User: I have a nanobody modelled against one face of a small protein, the ferrous iron transporter FeoA-like domain-containing protein from Anaerocolumna. What does that surface look like, and how does the binder cover it? Both chains are numbered straight through from their first residue.
Target sequence: MSLALAGIGETRVIVDFTGKDEIKRHLQDMGFVKGESVKLLSENESGLILLVKGVRVAINKGLASKIMVA
Starting binder sequence: QVQLQESGGGLVQPGGSLRLSCAASGDVDDDFDFGWYRQAPGHQRELVAVKHDDGSAVYTESVKGRFTISRDNARKMVYLQMNSLKPEDTAVYYCNARYLDTSSPDIPQYDYWGQGTQVTVSS

Structure prediction before any mutation:
Amino acid sequence: MSLALAGIGETRVIVDFTGKDEIKRHLQDMGFVKGESVKLLSENESGLILLVKGVRVAINKGLASKIMVA
Amino acid sequence: QVQLQESGGGLVQPGGSLRLSCAASGDVDDDFDFGWYRQAPGHQRELVAVKHDDGSAVYTESVKGRFTISRDNARKMVYLQMNSLKPEDTAVYYCNARYLDTSSPDIPQYDYWGQGTQVTVSS
Repeated sequence: MSLALAGIGETRVIVDFTGKDEIKRHLQDMGFVKGESVKLLSENESGLILLVKGVRVAINKGLASKIMVA
Repeated sequence: QVQLQESGGGLVQPGGSLRLSCAASGDVDDDFDFGWYRQAPGHQRELVAVKHDDGSAVYTESVKGRFTISRDNARKMVYLQMNSLKPEDTAVYYCNARYLDTSSPDIPQYDYWGQGTQVTVSS
């Protein structure tokens, strides 16, 4: 499923990415890699706050939608 | 800018089908994601389906296997084929065009919305 569909407080595992190579590269540089856990900490109009590798990361909803999780 | 016009909504019986259309105009191209969202009275607007710029599609769980999003880039059209409709699909459906600007290091998001089209499923 897309990370954009995850609920607040949920922890999911990254399984794939969608979109153009530039977007995938940017997400990987931010620490989003296959097999890594992500937790949705909060959501508002401007985006999501996630916990990844123990670090809080902010991304907009469009970027989050490109992250596929299970 | 980008302008979106939905059409194809209406009243349909449970089990029926509708095809929603969204005509895009303005500065829109293959780099946009297109989506359908819906909002029922008393509920927040929710994602129904997104067709990403790489051609992949994502669906909310309640519509998987029943709805299909497609796009025709030459005609700048986006479609939502809705089959096996249920009363809980009753909502105003909105077309969305979303651009992620990779020329900026922060990759800002830009959203454009249509005015919505009503879908009502009742016996």

Model: It is a greasy patch ringed by positive charge. The target's L5, I23, L63 and M68 supply the hydrophobic part, and its lysines K20, K61 and K66 supply the charge. In the binder, CDR1 places D31 and D33 in salt bridges with K20 and K66. CDR2 reaches K20, K66, S2 and M68, while CDR3 lays L100, T102 and I107 over I23, H26 and L63. All of these poses, and every binding effect below, are computed rather than measured, and could be wrong.

User: The starting design is the first parent. What verdict would you give D31N+D33L+P105E, two substitutions in CDR1 and one in CDR3, for binding the target?

Model: Unfavourable; predicted binding goes down a long way. In the parent, D31 pairs with K20 and D33 with K66, while P105 only grazes H26. The mutant has no pose reliable enough to read new contacts from. Both CDR1 substitutions remove a negative charge that faced a lysine, which probably hurts, though the three changes can't be separated.

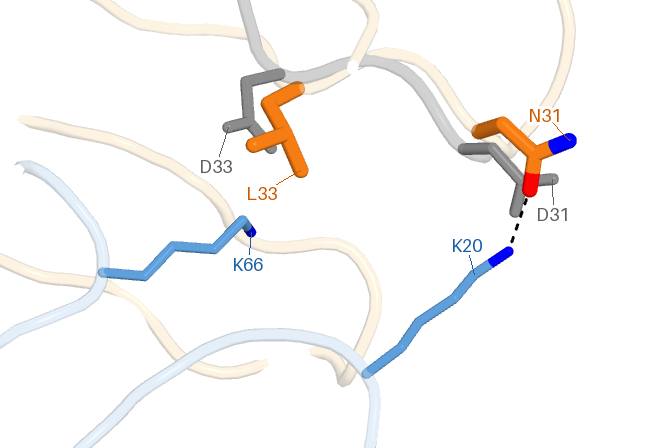
D31N and D33L beside target residues K20 and K66, with the old side chains in gray, the new ones in orange and the target in blue. Throughout, dashed lines are the polar contacts of just the one model drawn; the text goes by what most predictions agree on, which may be fewer bonds.

User: The parent is unchanged, then. How would T102Y, in CDR3, change the interaction with the target?

Model: It is predicted to weaken it. T102 packs against E22 and I23, and Y102 still does. The losses are in CDR2, where H52 gives up its hydrogen bond to T18 and its packing on K66. Perhaps the much larger tyrosine fits only if the binder shifts a little.

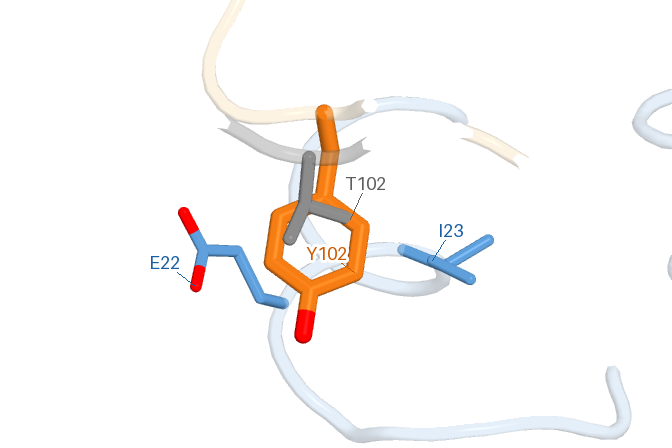
T102Y beside target residues E22 and I23.

User: I'm deciding whether to order the D31S+D33Y+P108R variant of the same parent. Does it bind the target better or worse?

Model: Worse; binding is predicted to drop sharply. The salt bridges from D31 to K20 and from D33 to K66 are again what the parent stands to lose, and P108 has only a slight contact with N60. No trustworthy pose shows what S31, Y33 or R108 do instead. Serine and tyrosine are polar but uncharged, so neither can replace an aspartate facing a lysine; R108 may also contribute.

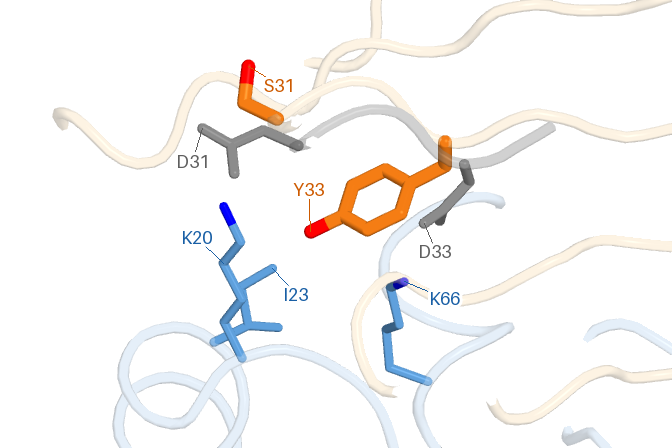
D31S and D33Y beside target residues K20, I23 and K66.

User: Same parent again. What verdict would you give D54P+T102V+P105L, one substitution in CDR2 and two in CDR3, for binding the target?

Model: Unfavourable; predicted binding goes down. The parent's D54 packs on T18 and G19 and hydrogen-bonds to the backbone of G19, T102 packs on E22 and I23, and P105 lightly touches H26. The mutant's pose is too uncertain to compare. Proline can't make D54's side-chain hydrogen bond, a plausible cost, but the blame can't be divided among the three.

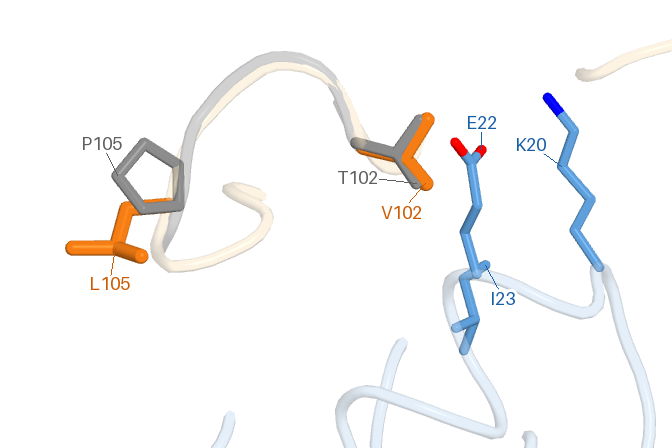
T102V and P105L beside target residues K20, E22 and I23.

User: Still on the starting design, how would I107F, in CDR3, change the interaction with the target?

Model: It likely wouldn't change it; predicted binding is about the same. I107 packs on H26 and L63, and its backbone hydrogen-bonds to N60. F107 keeps all of that and spreads onto E22 and I23 as well. The bigger aromatic ring finds more to touch, yet the extra contact doesn't appear to pay.

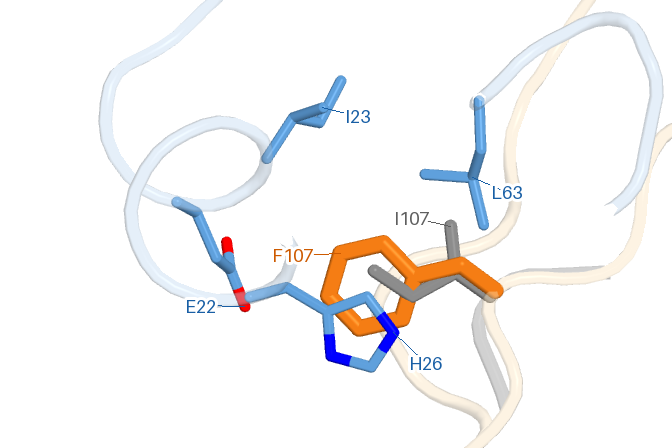
I107F beside target residues E22, I23, H26 and L63.

User: I'm deciding whether to order the D53N+V58D+R98W variant, with two substitutions in CDR2 and one in CDR3. Does it bind the target better or worse than the parent?

Model: Better; binding is predicted to improve, so all three substitutions carry forward into a new parent. There is a price: D53 loses its salt bridge with K66 and its packing on K20, and H52 and D54 lose hydrogen bonds to T18 and G19. In return, D58 packs on M1, S2 and L5 where V58 packed on S2 and M68, L47 reaches A4, V50 reaches L5, and I107 reaches I23. W98 itself makes only light contact with G62 and S65. The added hydrophobic packing may outweigh the lost polar contacts, but no single substitution can claim the gain.

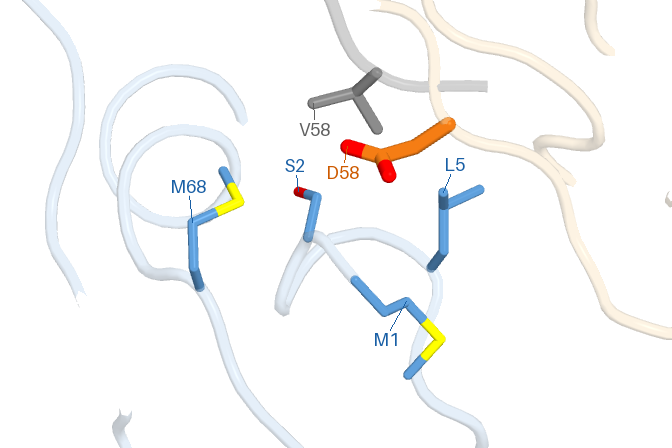
V58D beside target residues M1, S2, L5 and M68.

User: With N53, D58 and W98 now in the parent, what verdict would you give L100F, in CDR3, for binding the target?

Model: Unfavourable; predicted binding goes down. L100 packs on I23, G62, L63 and K66, and F100 keeps all but K66. Around it, I107 loses its backbone hydrogen bond to N60 and its packing on L63, and V50 leaves L5. New contacts from Y37, D54 and W98 don't make up for this. The bulkier ring is probably too large for leucine's place.

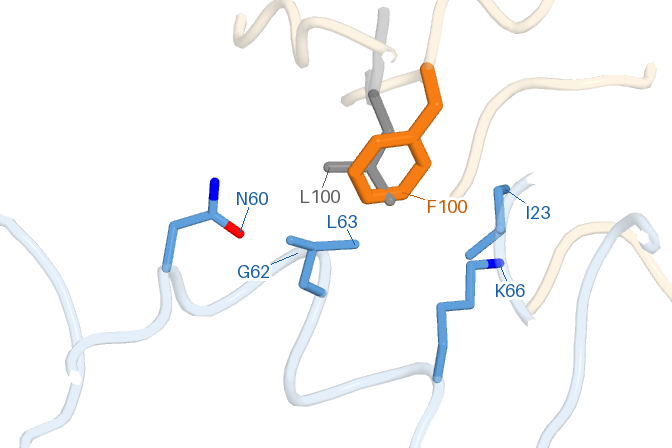
L100F beside target residues I23, N60, G62, L63 and K66.

User: Keeping that parent, how would D29T, in CDR1, change the interaction with the target?

Model: It likely wouldn't change it; predicted binding stays about level. Neither D29 nor T29 has a steady contact with the target, so losing this negative charge seems to matter little.

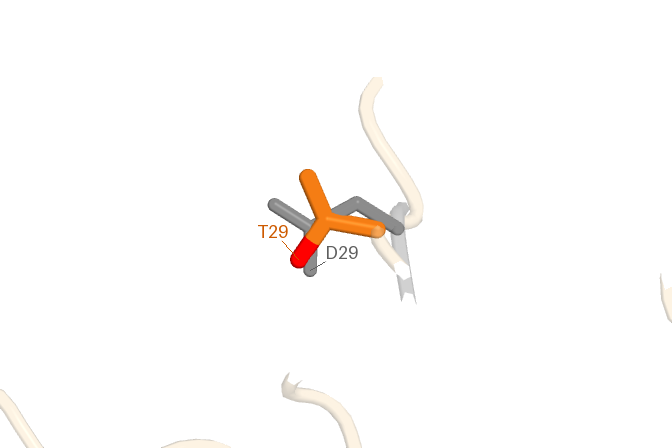
D29T, with no target residue close enough to be drawn.

User: I'm deciding whether to order the D31E+L100G+P108E variant, with one substitution in CDR1 and two in CDR3. Does it bind the target better or worse than the parent?

Model: Worse; binding is predicted to fall steeply. E31 keeps the salt bridge with K20, and D33 and D101 even gain polar contacts, with S65 and K20. But G100 has no side chain to pack on I23, G62, L63 and K66, leaving only a backbone hydrogen bond to K66. T102 also comes away from E22 and I23, and I107 from I23. The lost hydrophobic contact is the likeliest cause, though the substitutions came together.

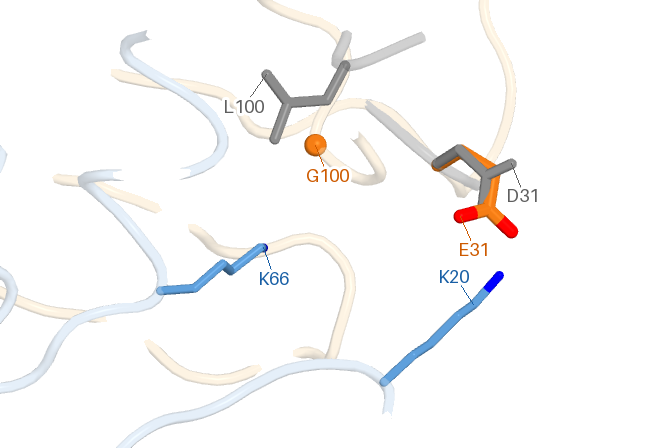
D31E and L100G beside target residues K20 and K66, with the old binder laid onto the new pose.

User: So the parent stands. What verdict would you give P105H, in CDR3, for binding the target?

Model: Neutral; predicted binding is flat. The backbone of P105 hydrogen-bonds to H26, and H105 merely brushes that residue. Losing the bond costs little in the prediction, which suggests this edge of the interface is undemanding.

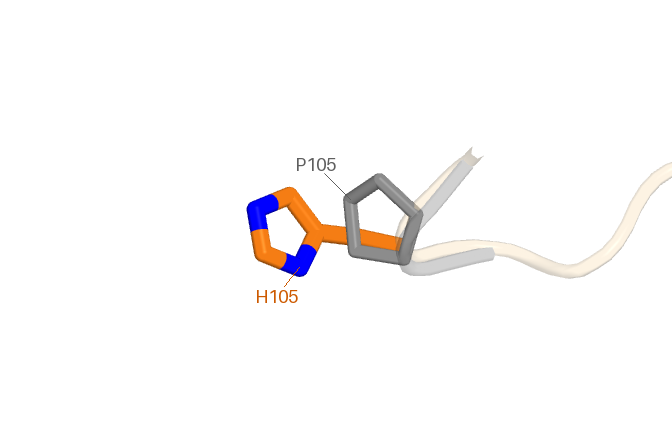
P105H, with no target residue close enough to be drawn.

User: How would L100I, a much gentler change in CDR3, alter the interaction with the target?

Model: It is predicted to weaken it. I100 still packs on I23, G62 and L63 but loses K66, just as phenylalanine did. H52 also leaves S65, and I107 leaves I23. Isoleucine is as greasy as leucine and the same size, so side-chain shape probably matters here.

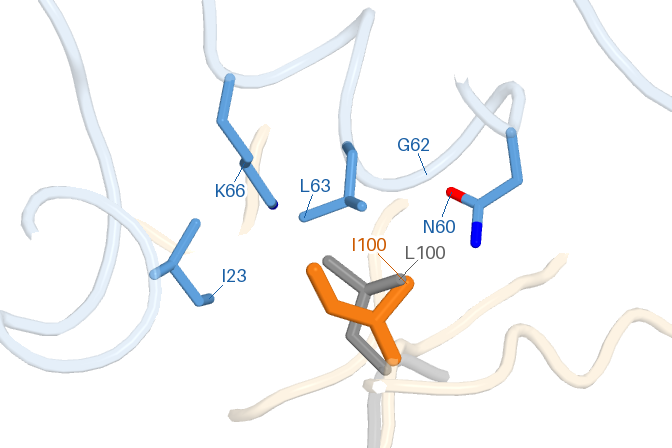
L100I beside target residues I23, N60, G62, L63 and K66.

User: I'm deciding whether to order the L100P variant of that same parent. Does it bind the target better or worse?

Model: Worse; binding is predicted to drop by a large margin. P100 touches only I23. I107 loses its packing on I23 and H26 and its backbone hydrogen bond to N60, and a new backbone bond between P105 and N60 doesn't compensate. Proline's smaller side chain probably leaves much of leucine's contact area empty.

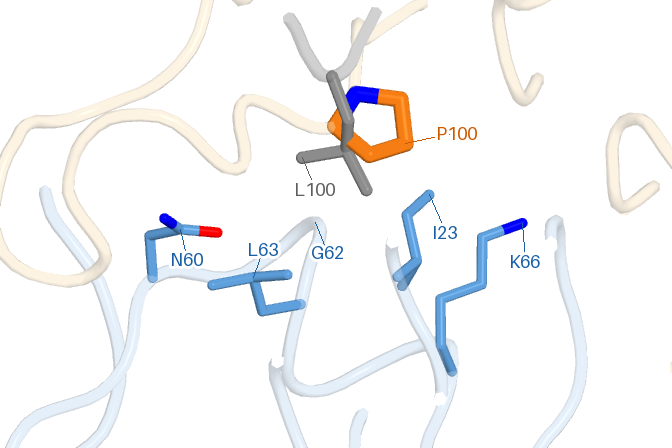
L100P beside target residues I23, N60, G62, L63 and K66.

User: Next door in CDR3, what verdict would you give Y99R for binding the target?

Model: Favourable; predicted binding goes up, and R99 joins the parent. The contacts don't really explain why. Neither Y99 nor R99 steadily touches the target. Elsewhere, D58 gains a hydrogen bond to the backbone of S2, while H52 loses S65 and T102 loses E22.

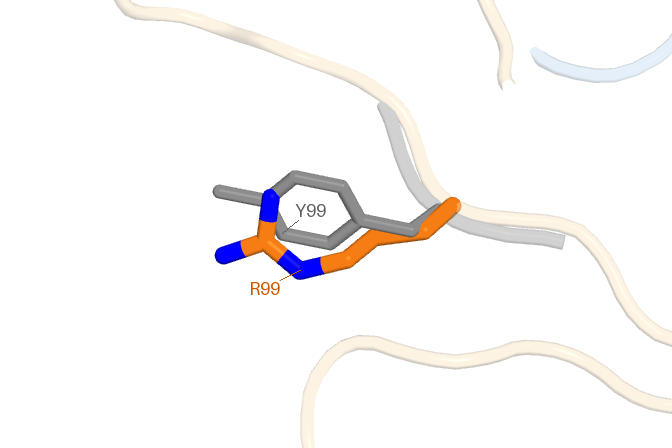
Y99R, with no target residue close enough to be drawn.

User: With R99 in the parent, how would D58M, in CDR2, change the interaction with the target?

Model: It is predicted to weaken it greatly. D58 packs on M1 and L5 and hydrogen-bonds to the backbone of S2. M58 packs on M1, S2 and M68, but its side chain can't replace that hydrogen bond. Greasy contact alone seems a poor substitute for a polar, charged group here.

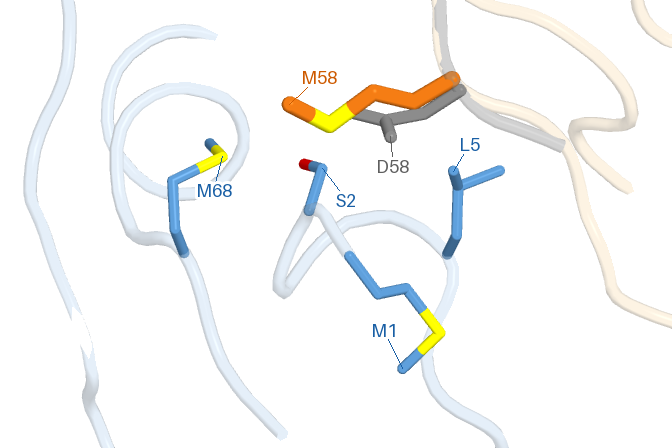
D58M beside target residues M1, S2, L5 and M68.

User: I'm deciding whether to order the Q109V variant, near the end of CDR3. Does it bind the target better or worse than the parent?

Model: Better; binding is predicted to improve, and V109 is carried forward. Q109 packs on N60 and hydrogen-bonds to the backbone of G62. V109 gives up that bond but packs on both residues, and D111 now packs on K61, though Y37 loses its hydrogen bond there. A small hydrophobic side chain may simply suit this spot better than a polar one.

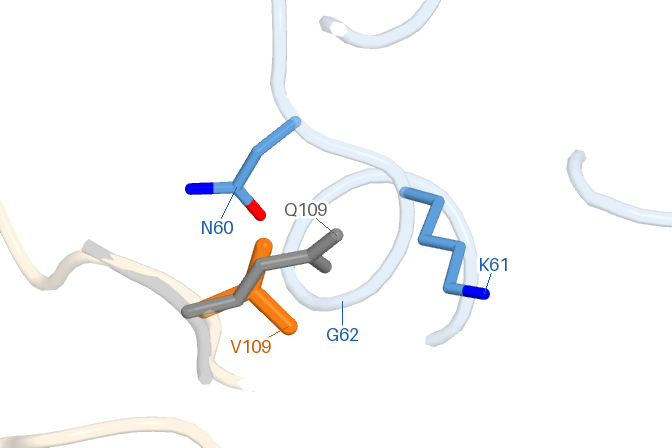
Q109V beside target residues N60, K61 and G62.

User: On this newest parent, what verdict would you give D58E+N96H+D111S, one substitution in CDR2 and two in CDR3, for binding the target?

Model: Unfavourable; predicted binding goes down heavily. E58 keeps the hydrogen bond to the backbone of S2 and packs on M1, S2 and L5. The visible damage is around K61: N96 loses its hydrogen bond, D111 its salt bridge and packing, and W98 its packing. V50 and T60 also leave L5. Losing the negative charge opposite K61 probably hurts, but the three effects can't be untangled.

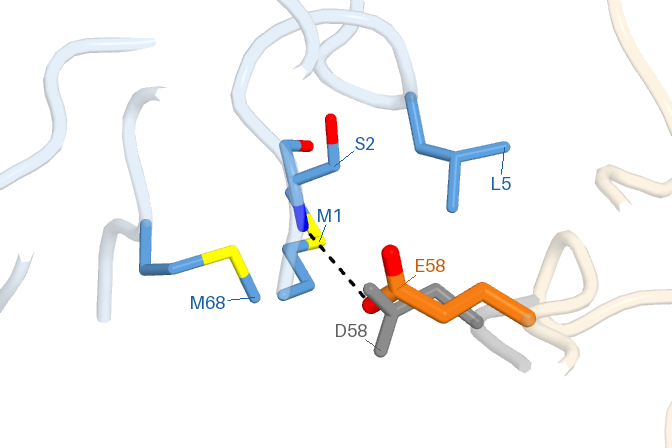
D58E beside target residues M1, S2, L5 and M68.

User: Which design is the overall best, then?

Model: The last parent: the start plus D53N+V58D+R98W+Y99R+Q109V, predicted to bind far better than the starting design.
Final binder sequence: QVQLQESGGGLVQPGGSLRLSCAASGDVDDDFDFGWYRQAPGHQRELVAVKHNDGSADYTESVKGRFTISRDNARKMVYLQMNSLKPEDTAVYYCNAWRLDTSSPDIPVYDYWGQGTQVTVSS

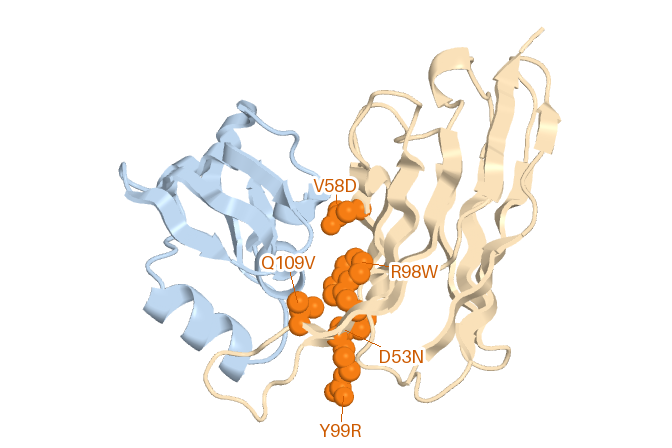
The whole final complex, with the target in pale blue, the binder in pale orange and the side chains that differ from the start as orange spheres.

User: What does this target want from a binder?

Model: The predictions favor a greasy centre with negative charge around it. Position 100 is the clearest case: leucine packs on I23, G62, L63 and K66, and phenylalanine, isoleucine and proline each do worse alone. Beside it, 107 wants a hydrophobic side chain, with isoleucine and phenylalanine about equal, and 109 favors valine over glutamine. Threonine is the safer choice at 102, since tyrosine does worse there.

For the lysines, the predictions favor keeping aspartates at 31, 33 and 111, facing K20, K66 and K61, with N96 also bonded to K61. That advice is less certain, because these residues were only ever changed in company. At 58, aspartate clearly beats methionine, while glutamate remains unresolved. Asparagine at 53 and tryptophan at 98 arrived in a winning group, so their own worth is unknown. Arginine at 99 helps for reasons the contacts don't show, and 29 and 105 tolerate the single changes tried. Above all, avoid reshaping leucine 100 or trading the aspartate at 58 for a purely greasy side chain.